Interviewer: We start with a nanobody against a bacterial DUF2513 domain-containing protein, with residues numbered sequentially along each chain.

Target: MERDFDLIRAIFKEIEAKPAGVAYTNIRAFEDYDPAAVYAHFDLLIDAGFLKGRVVRVMKGISGIHIDELTWAGYEFLHAAADDSLWRKAKETILKPGVSVTFDLLLEWLKAQLRLPLGLP

Starting nanobody: QVQLVESGGGLVQSGDSLRLSCTASGRDFSDYYYGWYRQAPGKRRELVADIEDDGEANYADSVKGRFTISRDNTKDTVYLQMNSLKPEDTAVYYCNAVKLNEFDEYWGKGTQVTVSS

This is the structural model for those sequences.
Amino acid sequence: MERDFDLIRAIFKEIEAKPAGVAYTNIRAFEDYDPAAVYAHFDLLIDAGFLKGRVVRVMKGISGIHIDELTWAGYEFLHAAADDSLWRKAKETILKPGVSVTFDLLLEWLKAQLRLPLGLP
Amino acid sequence: QVQLVESGGGLVQSGDSLRLSCTASGRDFSDYYYGWYRQAPGKRRELVADIEDDGEANYADSVKGRFTISRDNTKDTVYLQMNSLKPEDTAVYYCNAVKLNEFDEYWGKGTQVTVSS
Repeated sequence: MERDFDLIRAIFKEIEAKPAGVAYTNIRAFEDYDPAAVYAHFDLLIDAGFLKGRVVRVMKGISGIHIDELTWAGYEFLHAAADDSLWRKAKETILKPGVSVTFDLLLEWLKAQLRLPLGLP
Repeated sequence: QVQLVESGGGLVQSGDSLRLSCTASGRDFSDYYYGWYRQAPGKRRELVADIEDDGEANYADSVKGRFTISRDNTKDTVYLQMNSLKPEDTAVYYCNAVKLNEFDEYWGKGTQVTVSS
């Protein structure tokens, strides 16, 4: 499955917006996406350590989610990716087709971009 | 809340057949997916077959062609027909129920199947 970074960003925004202490358990916010892809991205983000939660599995895939919160790493990613202009720049450079990038590398690149306007090293 | 009661387990010889039943109590039987899991001593619980709310059946590779899952919505019962049983099929078999887009899983207490050579 190809990673959809816009979907990943939307997932982080949705989980950040949830009330504290309330689990996130449905995918209605993502009706414009294939439900199987949405579930697979949640599972990927749990496995990668950006979300705390679990999935419910059936033979054909995932039938449900229970997401508690963003991890610290998930929070850092969201805050670095929050700027739409910077996100567009990331898609045009480091995320373009044929470029292999990890979440950690993308996060470090975003952090570095945020430091440049402030004159930091 | 859904309660699940399995039956039909026992001791059989290699090559024999058994039919497991899982009877659900609660409302909305027809809205659920039902699965059969098994757990052999020292192994993780594994999904061997499930049946969707529309009746579509799915199988693990290890049981394809030998096991058949079915549901009878008039009796609130799910069946697992197990043919050509092998010693490696020896396990506790559990019935499971889930509903799409819900995270709760309901489990039976299991029924023992033992296949001797």

How does it sit?

Designer: All the structures and outcomes here come from a prediction model, so real binding may differ. The nanobody's Y33 in CDR1 and framework L47 rest on target V58, with L47 also reaching M59. Its CDR2 meets the target's loop at M59 and K60. Its CDR3 covers target V56, S63 and H66 in the strands, along with T25 in a loop and Y39 in a helix.

Interviewer: The nanobody's N58, in CDR2, packs against target M59 and K60. Does N58G leave binding intact?

Designer: No, it is predicted to impair binding, so the starting design remains the current lead. The variant has no reliable docked position. Glycine removes the side chain and loosens the backbone, which probably leaves the target's loop with less support.

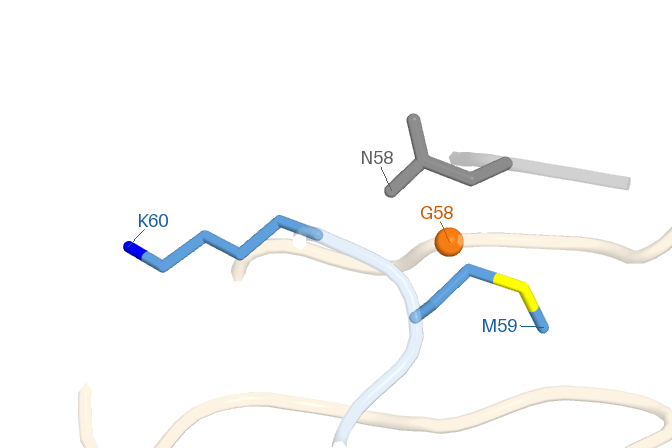
N58G beside target M59 and K60, with the old side chain gray, the new one orange and the target's residues blue. Each close-up shows one of several predicted models, with close polar atoms joined by dashes; a bond that most other predictions lack is treated as absent in the text.

Interviewer: Also in CDR2, E52 forms a salt bridge with target K60. Rank E52W against the current lead: which binds more strongly?

Designer: The current lead, by a wide predicted margin. The model cannot place the variant with confidence. Tryptophan gives up the negative charge, and its large double ring may be hard to fit beside the target's loop. This mutation cannot separate those two effects.

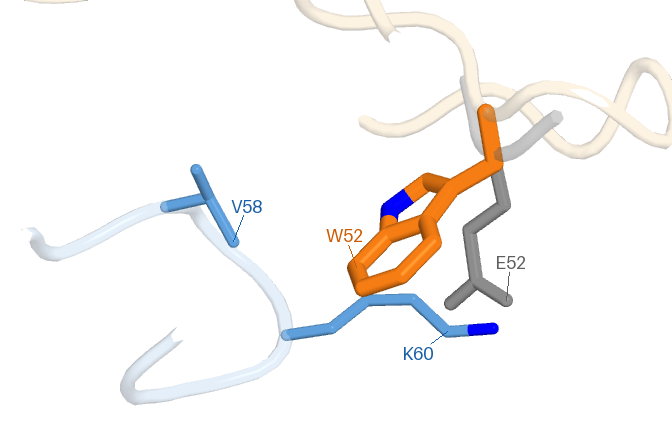
E52W with target V58 and K60.

Interviewer: In CDR3, E105 lies against target V56. Following E105K, how does the nanobody compare with the current lead?

Designer: It is expected to bind worse, and its placement becomes uncertain. Target R54 and R57 are nearby, so reversing the charge plausibly brings a positive side chain up to an already positive surface.

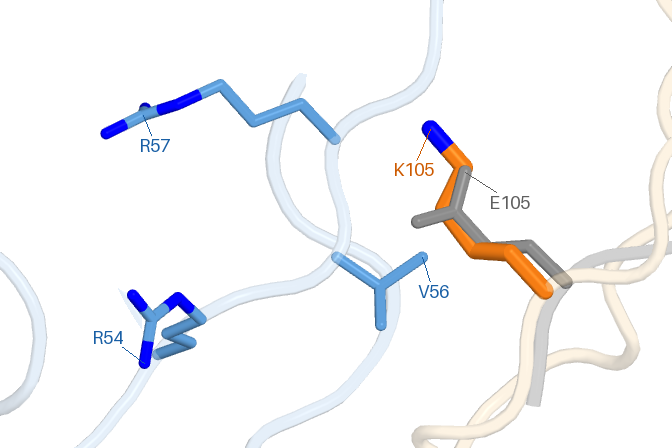
E105K with target R54, V56 and R57.

Interviewer: F103 in CDR3 packs against target T25 and H66. I'm tempted to drop F103L from the panel. Would I miss a better binder?

Designer: No, drop it; predicted binding declines. Leucine keeps the contact with target H66 but trades T25 for R54. It may fit this patch less well, though the contacts alone don't say why.

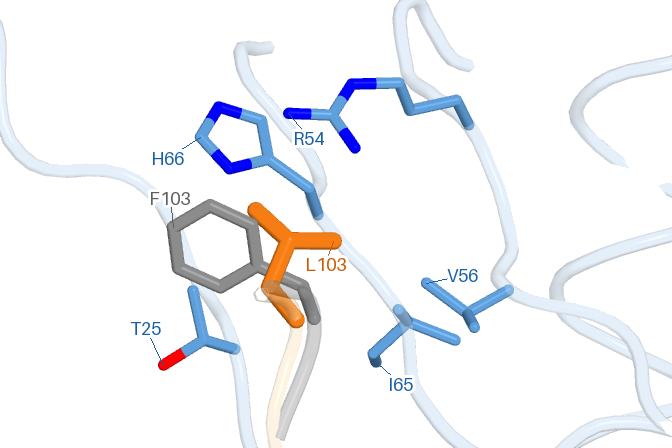
F103L among target T25, R54, V56, I65 and H66.

Interviewer: Back to the nanobody's N58, against target M59 and K60. Where does N58P stand relative to the current lead?

Designer: Far behind in the prediction, with no dependable binding arrangement. Proline restricts the backbone and has no amide hydrogen to donate, so it may distort the part of CDR2 that holds the target's loop.

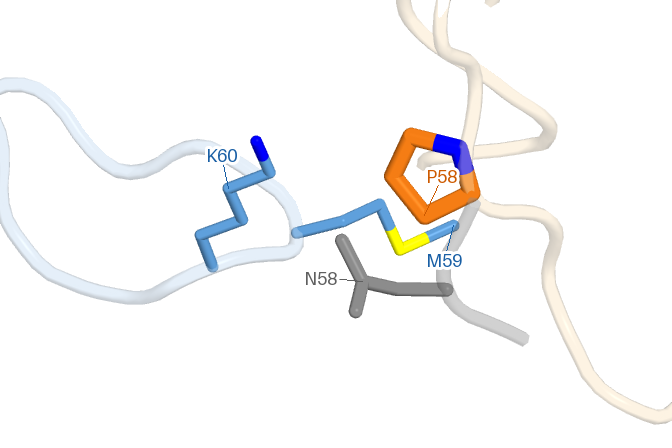
N58P beside target M59 and K60.

Interviewer: Its neighbour in CDR2, Y59, only grazes target M59. Rate Y59W as positive, negative or null for affinity.

Designer: Null, the model suggests. Tryptophan makes the same glancing contact. The position seems too peripheral for a larger ring to add anything.

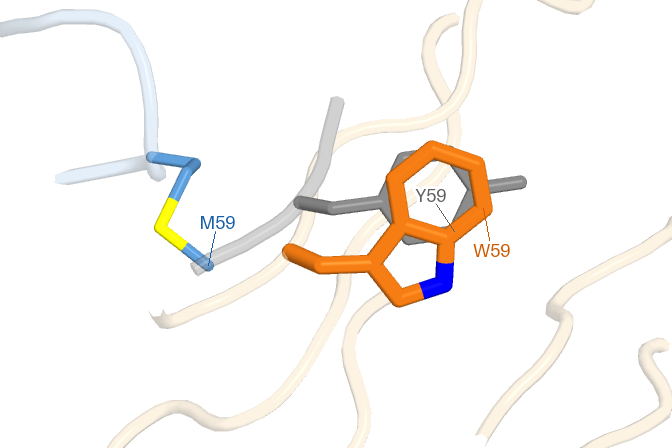
Y59W near target M59.

Interviewer: Y33 in CDR1 rests on target V58. Does binding survive Y33S intact?

Designer: No, computed binding weakens. Serine has no lasting contact with the target. A tyrosine ring can cover a valine's nonpolar surface, whereas serine is probably too short to reach it.

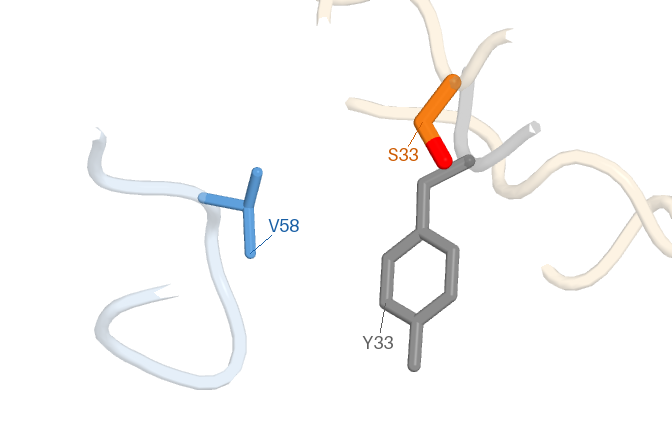
Y33S with target V58.

Interviewer: In CDR3, N101 hydrogen-bonds to target Y39, and its backbone pairs with that of target S63. Which binds more strongly, N101H or the current lead?

Designer: The variant appears stronger in the prediction and becomes the current lead. Histidine keeps both hydrogen bonds and also packs against target Y39, so it likely helps by offering a ring as well as a polar partner.

Other contacts shift too. The nanobody's F103 leaves target T25 and gains R54, V56 and I65, which may contribute. Its E52 loses the salt bridge to target K60, so that bridge looks dispensable, and bulk may have been the greater problem with E52W.

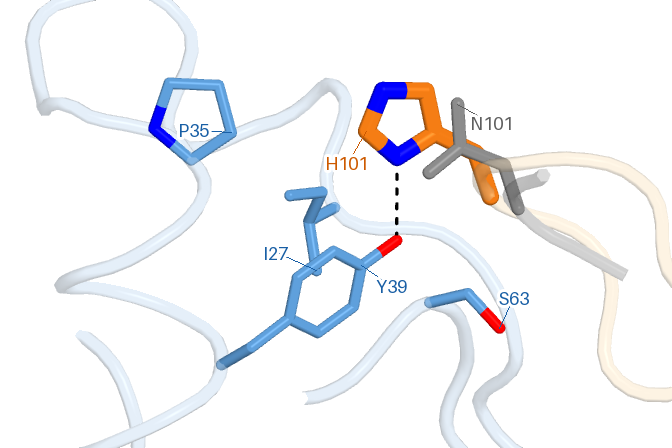
N101H with target I27, P35, Y39 and S63.

Interviewer: K99 in CDR3 just brushes target S63. With K99L added, how does binding compare with the current lead?

Designer: It is modelled as worse, so lysine stays. Leucine brushes target S63 just as lightly. The nanobody's E52 even regains its bridge to target K60, and its F103 touches target T25 again. These contacts don't explain the decline.

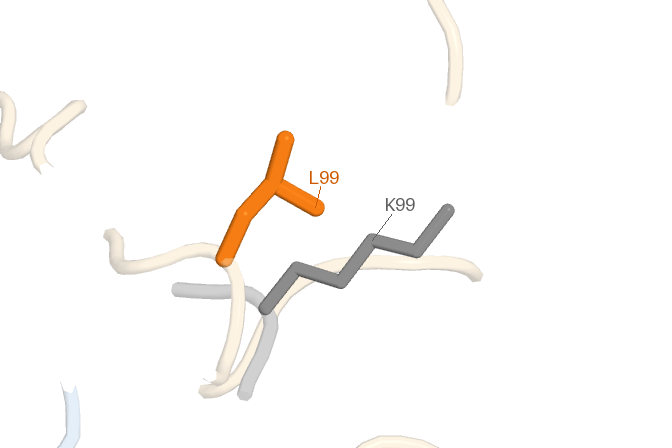
K99L, with no target residue close enough to be drawn.

Interviewer: Next along CDR3, L100 packs against target S63. If I leave out L100Y, do I miss a better binder?

Designer: Yes, keep it; predicted binding improves. Tyrosine holds on to target S63 and also reaches Y39. Its longer, aromatic side chain seems to span the space between the target's strand and helix. The current lead now carries N101H and L100Y.

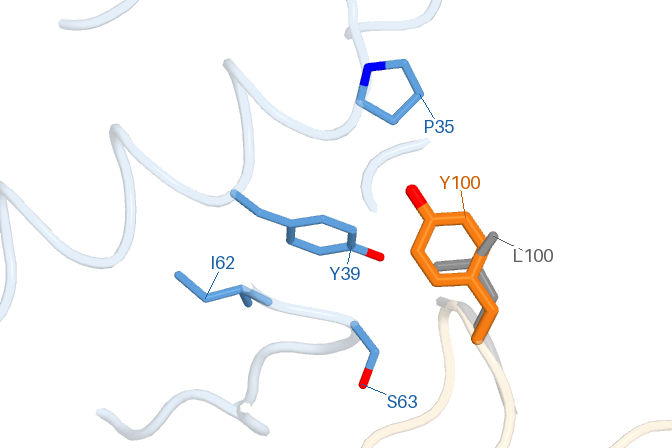
L100Y with target P35, Y39, I62 and S63.

Interviewer: In this design, the nanobody's F103 lies against target R54, V56, I65 and H66. Where does F103P stand?

Designer: Ahead in predicted binding, so it joins the other two mutations in the current lead. Proline packs against target T25, and the backbone at this position hydrogen-bonds to target R54. The nanobody's E105 also gains a salt bridge with that arginine. Proline may hold CDR3 in a shape that suits these polar contacts, outweighing the lost aromatic packing.

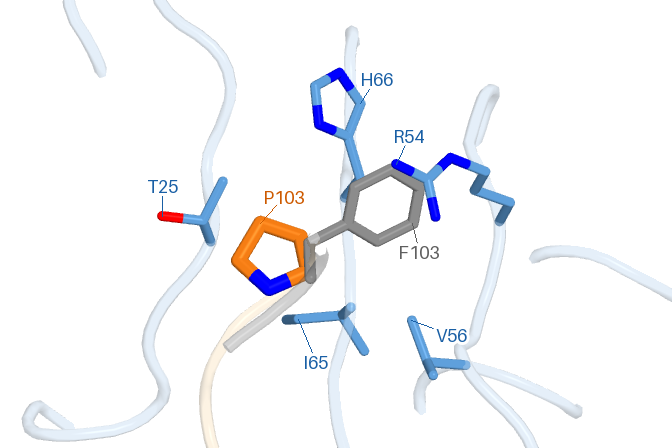
F103P among target T25, R54, V56, I65 and H66.

Interviewer: D50 in CDR2 packs against target M59 and hydrogen-bonds to its backbone. Is D50I positive, negative or null for affinity?

Designer: Strongly negative, by prediction, and the model finds no convincing complex. Isoleucine might look like a good neighbour for methionine, but its side chain cannot accept a hydrogen bond. That probably leaves the target's backbone without a partner.

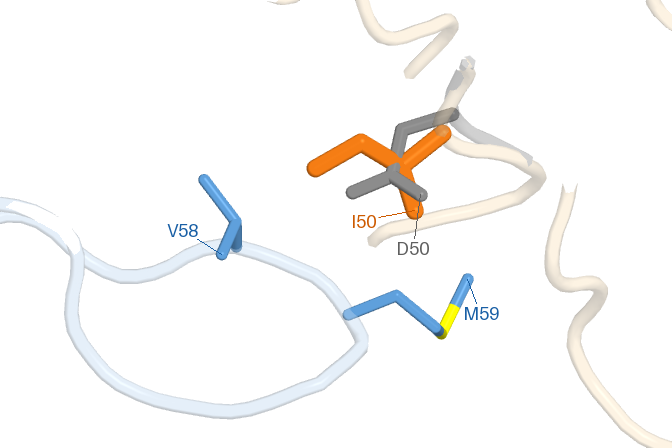
D50I laid onto the earlier design's pose, with target V58 and M59.

Interviewer: The nanobody's Y100 packs against target Y39 and S63. Does Y100H leave binding intact?

Designer: No, it is expected to weaken it, and tyrosine stays. Histidine touches target S63 but not Y39, as leucine did. The nanobody's H101 also loses a contact it has in the current lead, with target I27. A ring alone seems insufficient, and tyrosine's reach probably matters.

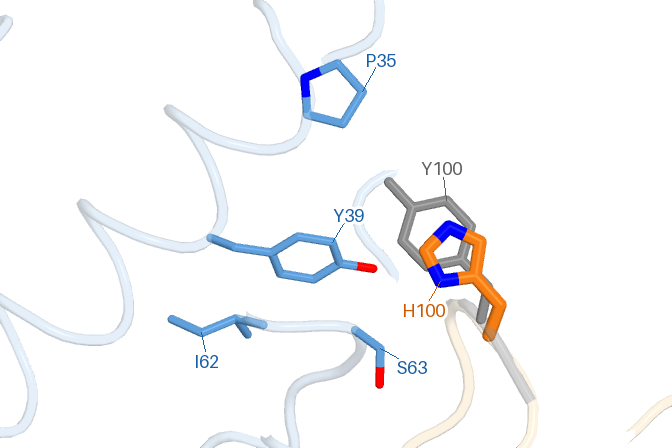
Y100H with target P35, Y39, I62 and S63.

Interviewer: Return to Y59 in CDR2, with its faint contact to target M59. How do you rank Y59F against the current lead?

Designer: They look equivalent in the model, so the current lead is unchanged. Phenylalanine skims target M59 in the same way. Neither removing the hydroxyl nor enlarging the ring registers, as one would expect at the rim of an interface.

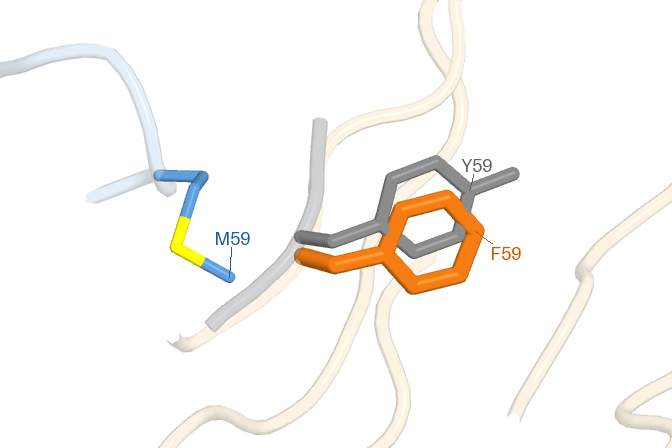
Y59F near target M59.

Interviewer: The nanobody's N58 still lies against target M59 and K60. After N58Y, how does binding compare?

Designer: It is predicted to be comparable, and asparagine stays. Tyrosine packs against the same two residues. However, the nanobody's Y33 loses touch with target V58, and its E56 loses a salt bridge to target K60. Whatever the ring adds may be offset by those losses.

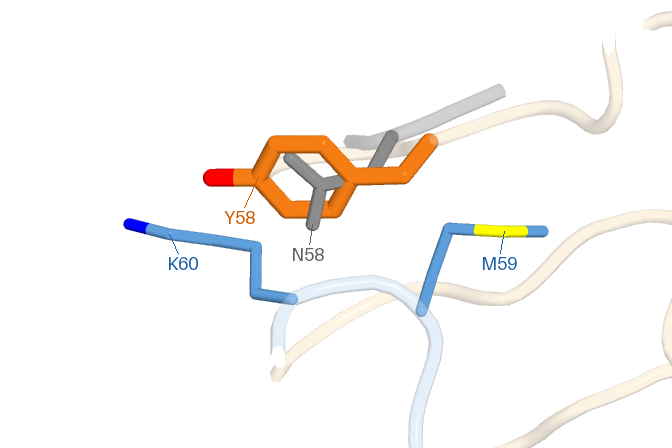
N58Y beside target M59 and K60.

Interviewer: Take the nanobody's D50 again, bonded to the backbone of target M59. Would skipping D50R cost me a better binder?

Designer: No, computed binding falls sharply, and no trustworthy placement emerges. Arginine is much longer, positively charged, and a hydrogen-bond donor. It probably cannot stand in for a short acceptor, and it may crowd the target's loop.

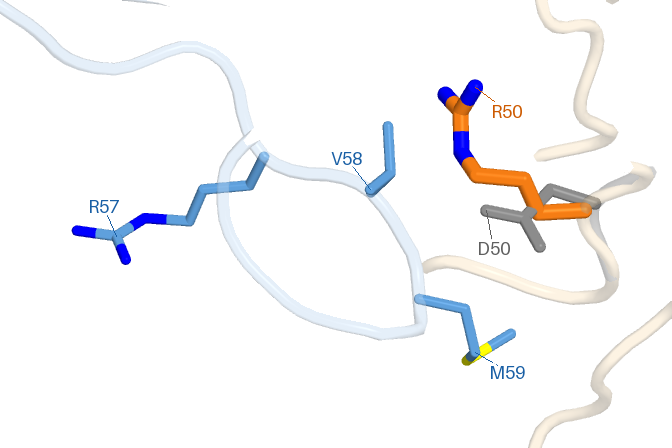
D50R laid onto the earlier design's pose, with target R57, V58 and M59.

Interviewer: P103 in CDR3 touches target T25, and its backbone bonds to target R54. Where does P103R fall relative to the current lead?

Designer: Behind it, according to the prediction, so proline stays. Arginine keeps both contacts and adds packing against target H66, so more contact need not mean a better design. The cost may be the loss of proline's rigidity, or a positive charge close to target R54.

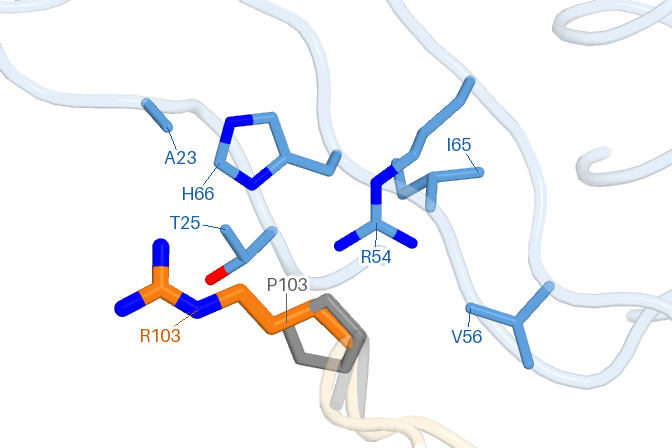
P103R with target A23, T25, R54, V56, I65 and H66.

Interviewer: Now D50V, replacing the CDR2 aspartate that packs against target M59 and bonds to its backbone. Positive, negative or null?

Designer: Heavily negative for predicted affinity, with the docking left unresolved. Valine is close to aspartate in size, so excess bulk is an unlikely cause. What it shares with isoleucine and arginine is the absence of a side-chain acceptor, which points to the hydrogen bond or the negative charge.

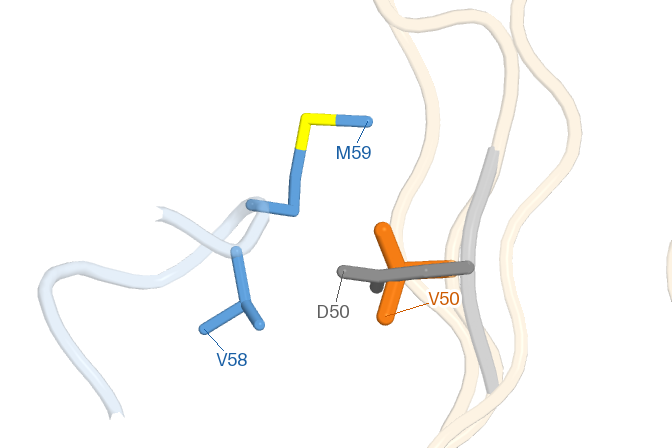
D50V laid onto the earlier design's pose, with target V58 and M59.

Interviewer: Which design comes out best overall?

Designer: The one carrying L100Y, N101H and F103P, all in CDR3. It is predicted to bind far better than the starting design, and its interface is modelled with confidence.

Final nanobody: QVQLVESGGGLVQSGDSLRLSCTASGRDFSDYYYGWYRQAPGKRRELVADIEDDGEANYADSVKGRFTISRDNTKDTVYLQMNSLKPEDTAVYYCNAVKYHEPDEYWGKGTQVTVSS

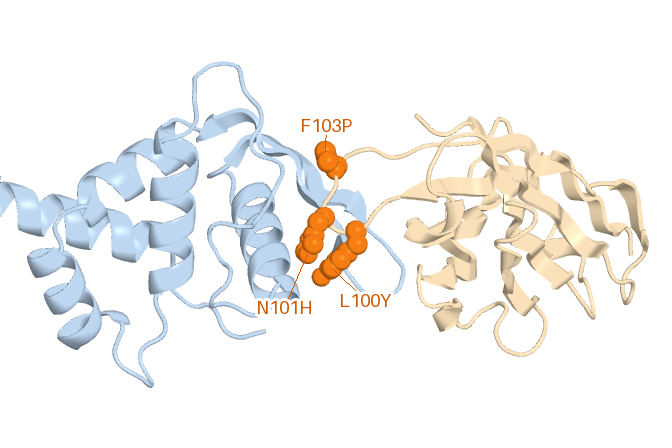
The whole final complex, with the target pale blue, the nanobody pale orange and the side chains that differ from the start as orange spheres.

Interviewer: So what does this target want from a binder?

Designer: Around the target's V58, M59 and K60, the predictions favor keeping the starting contacts. The nanobody's D50 supplies a short, acidic partner for the backbone, and its Y33 covers the valine. Its position 58 takes asparagine or tyrosine, while 59 accepts any of the aromatics tried. Its L47, E56 and V98 also make contacts, but their importance is untested.

In CDR3, the predictions favor a long aromatic at 100 and a hydrogen-bonding ring at 101, both meeting target Y39. They also favor proline at 103 and glutamate at 105, both engaging target R54.

In the nanobody, they argue against replacing D50 with nonpolar or positive residues, shrinking Y33 or Y100, and putting glycine or proline at 58. They also disfavor tryptophan at 52, leucine at 99 or 103, and positive charges at 103 or 105, near the target's R54.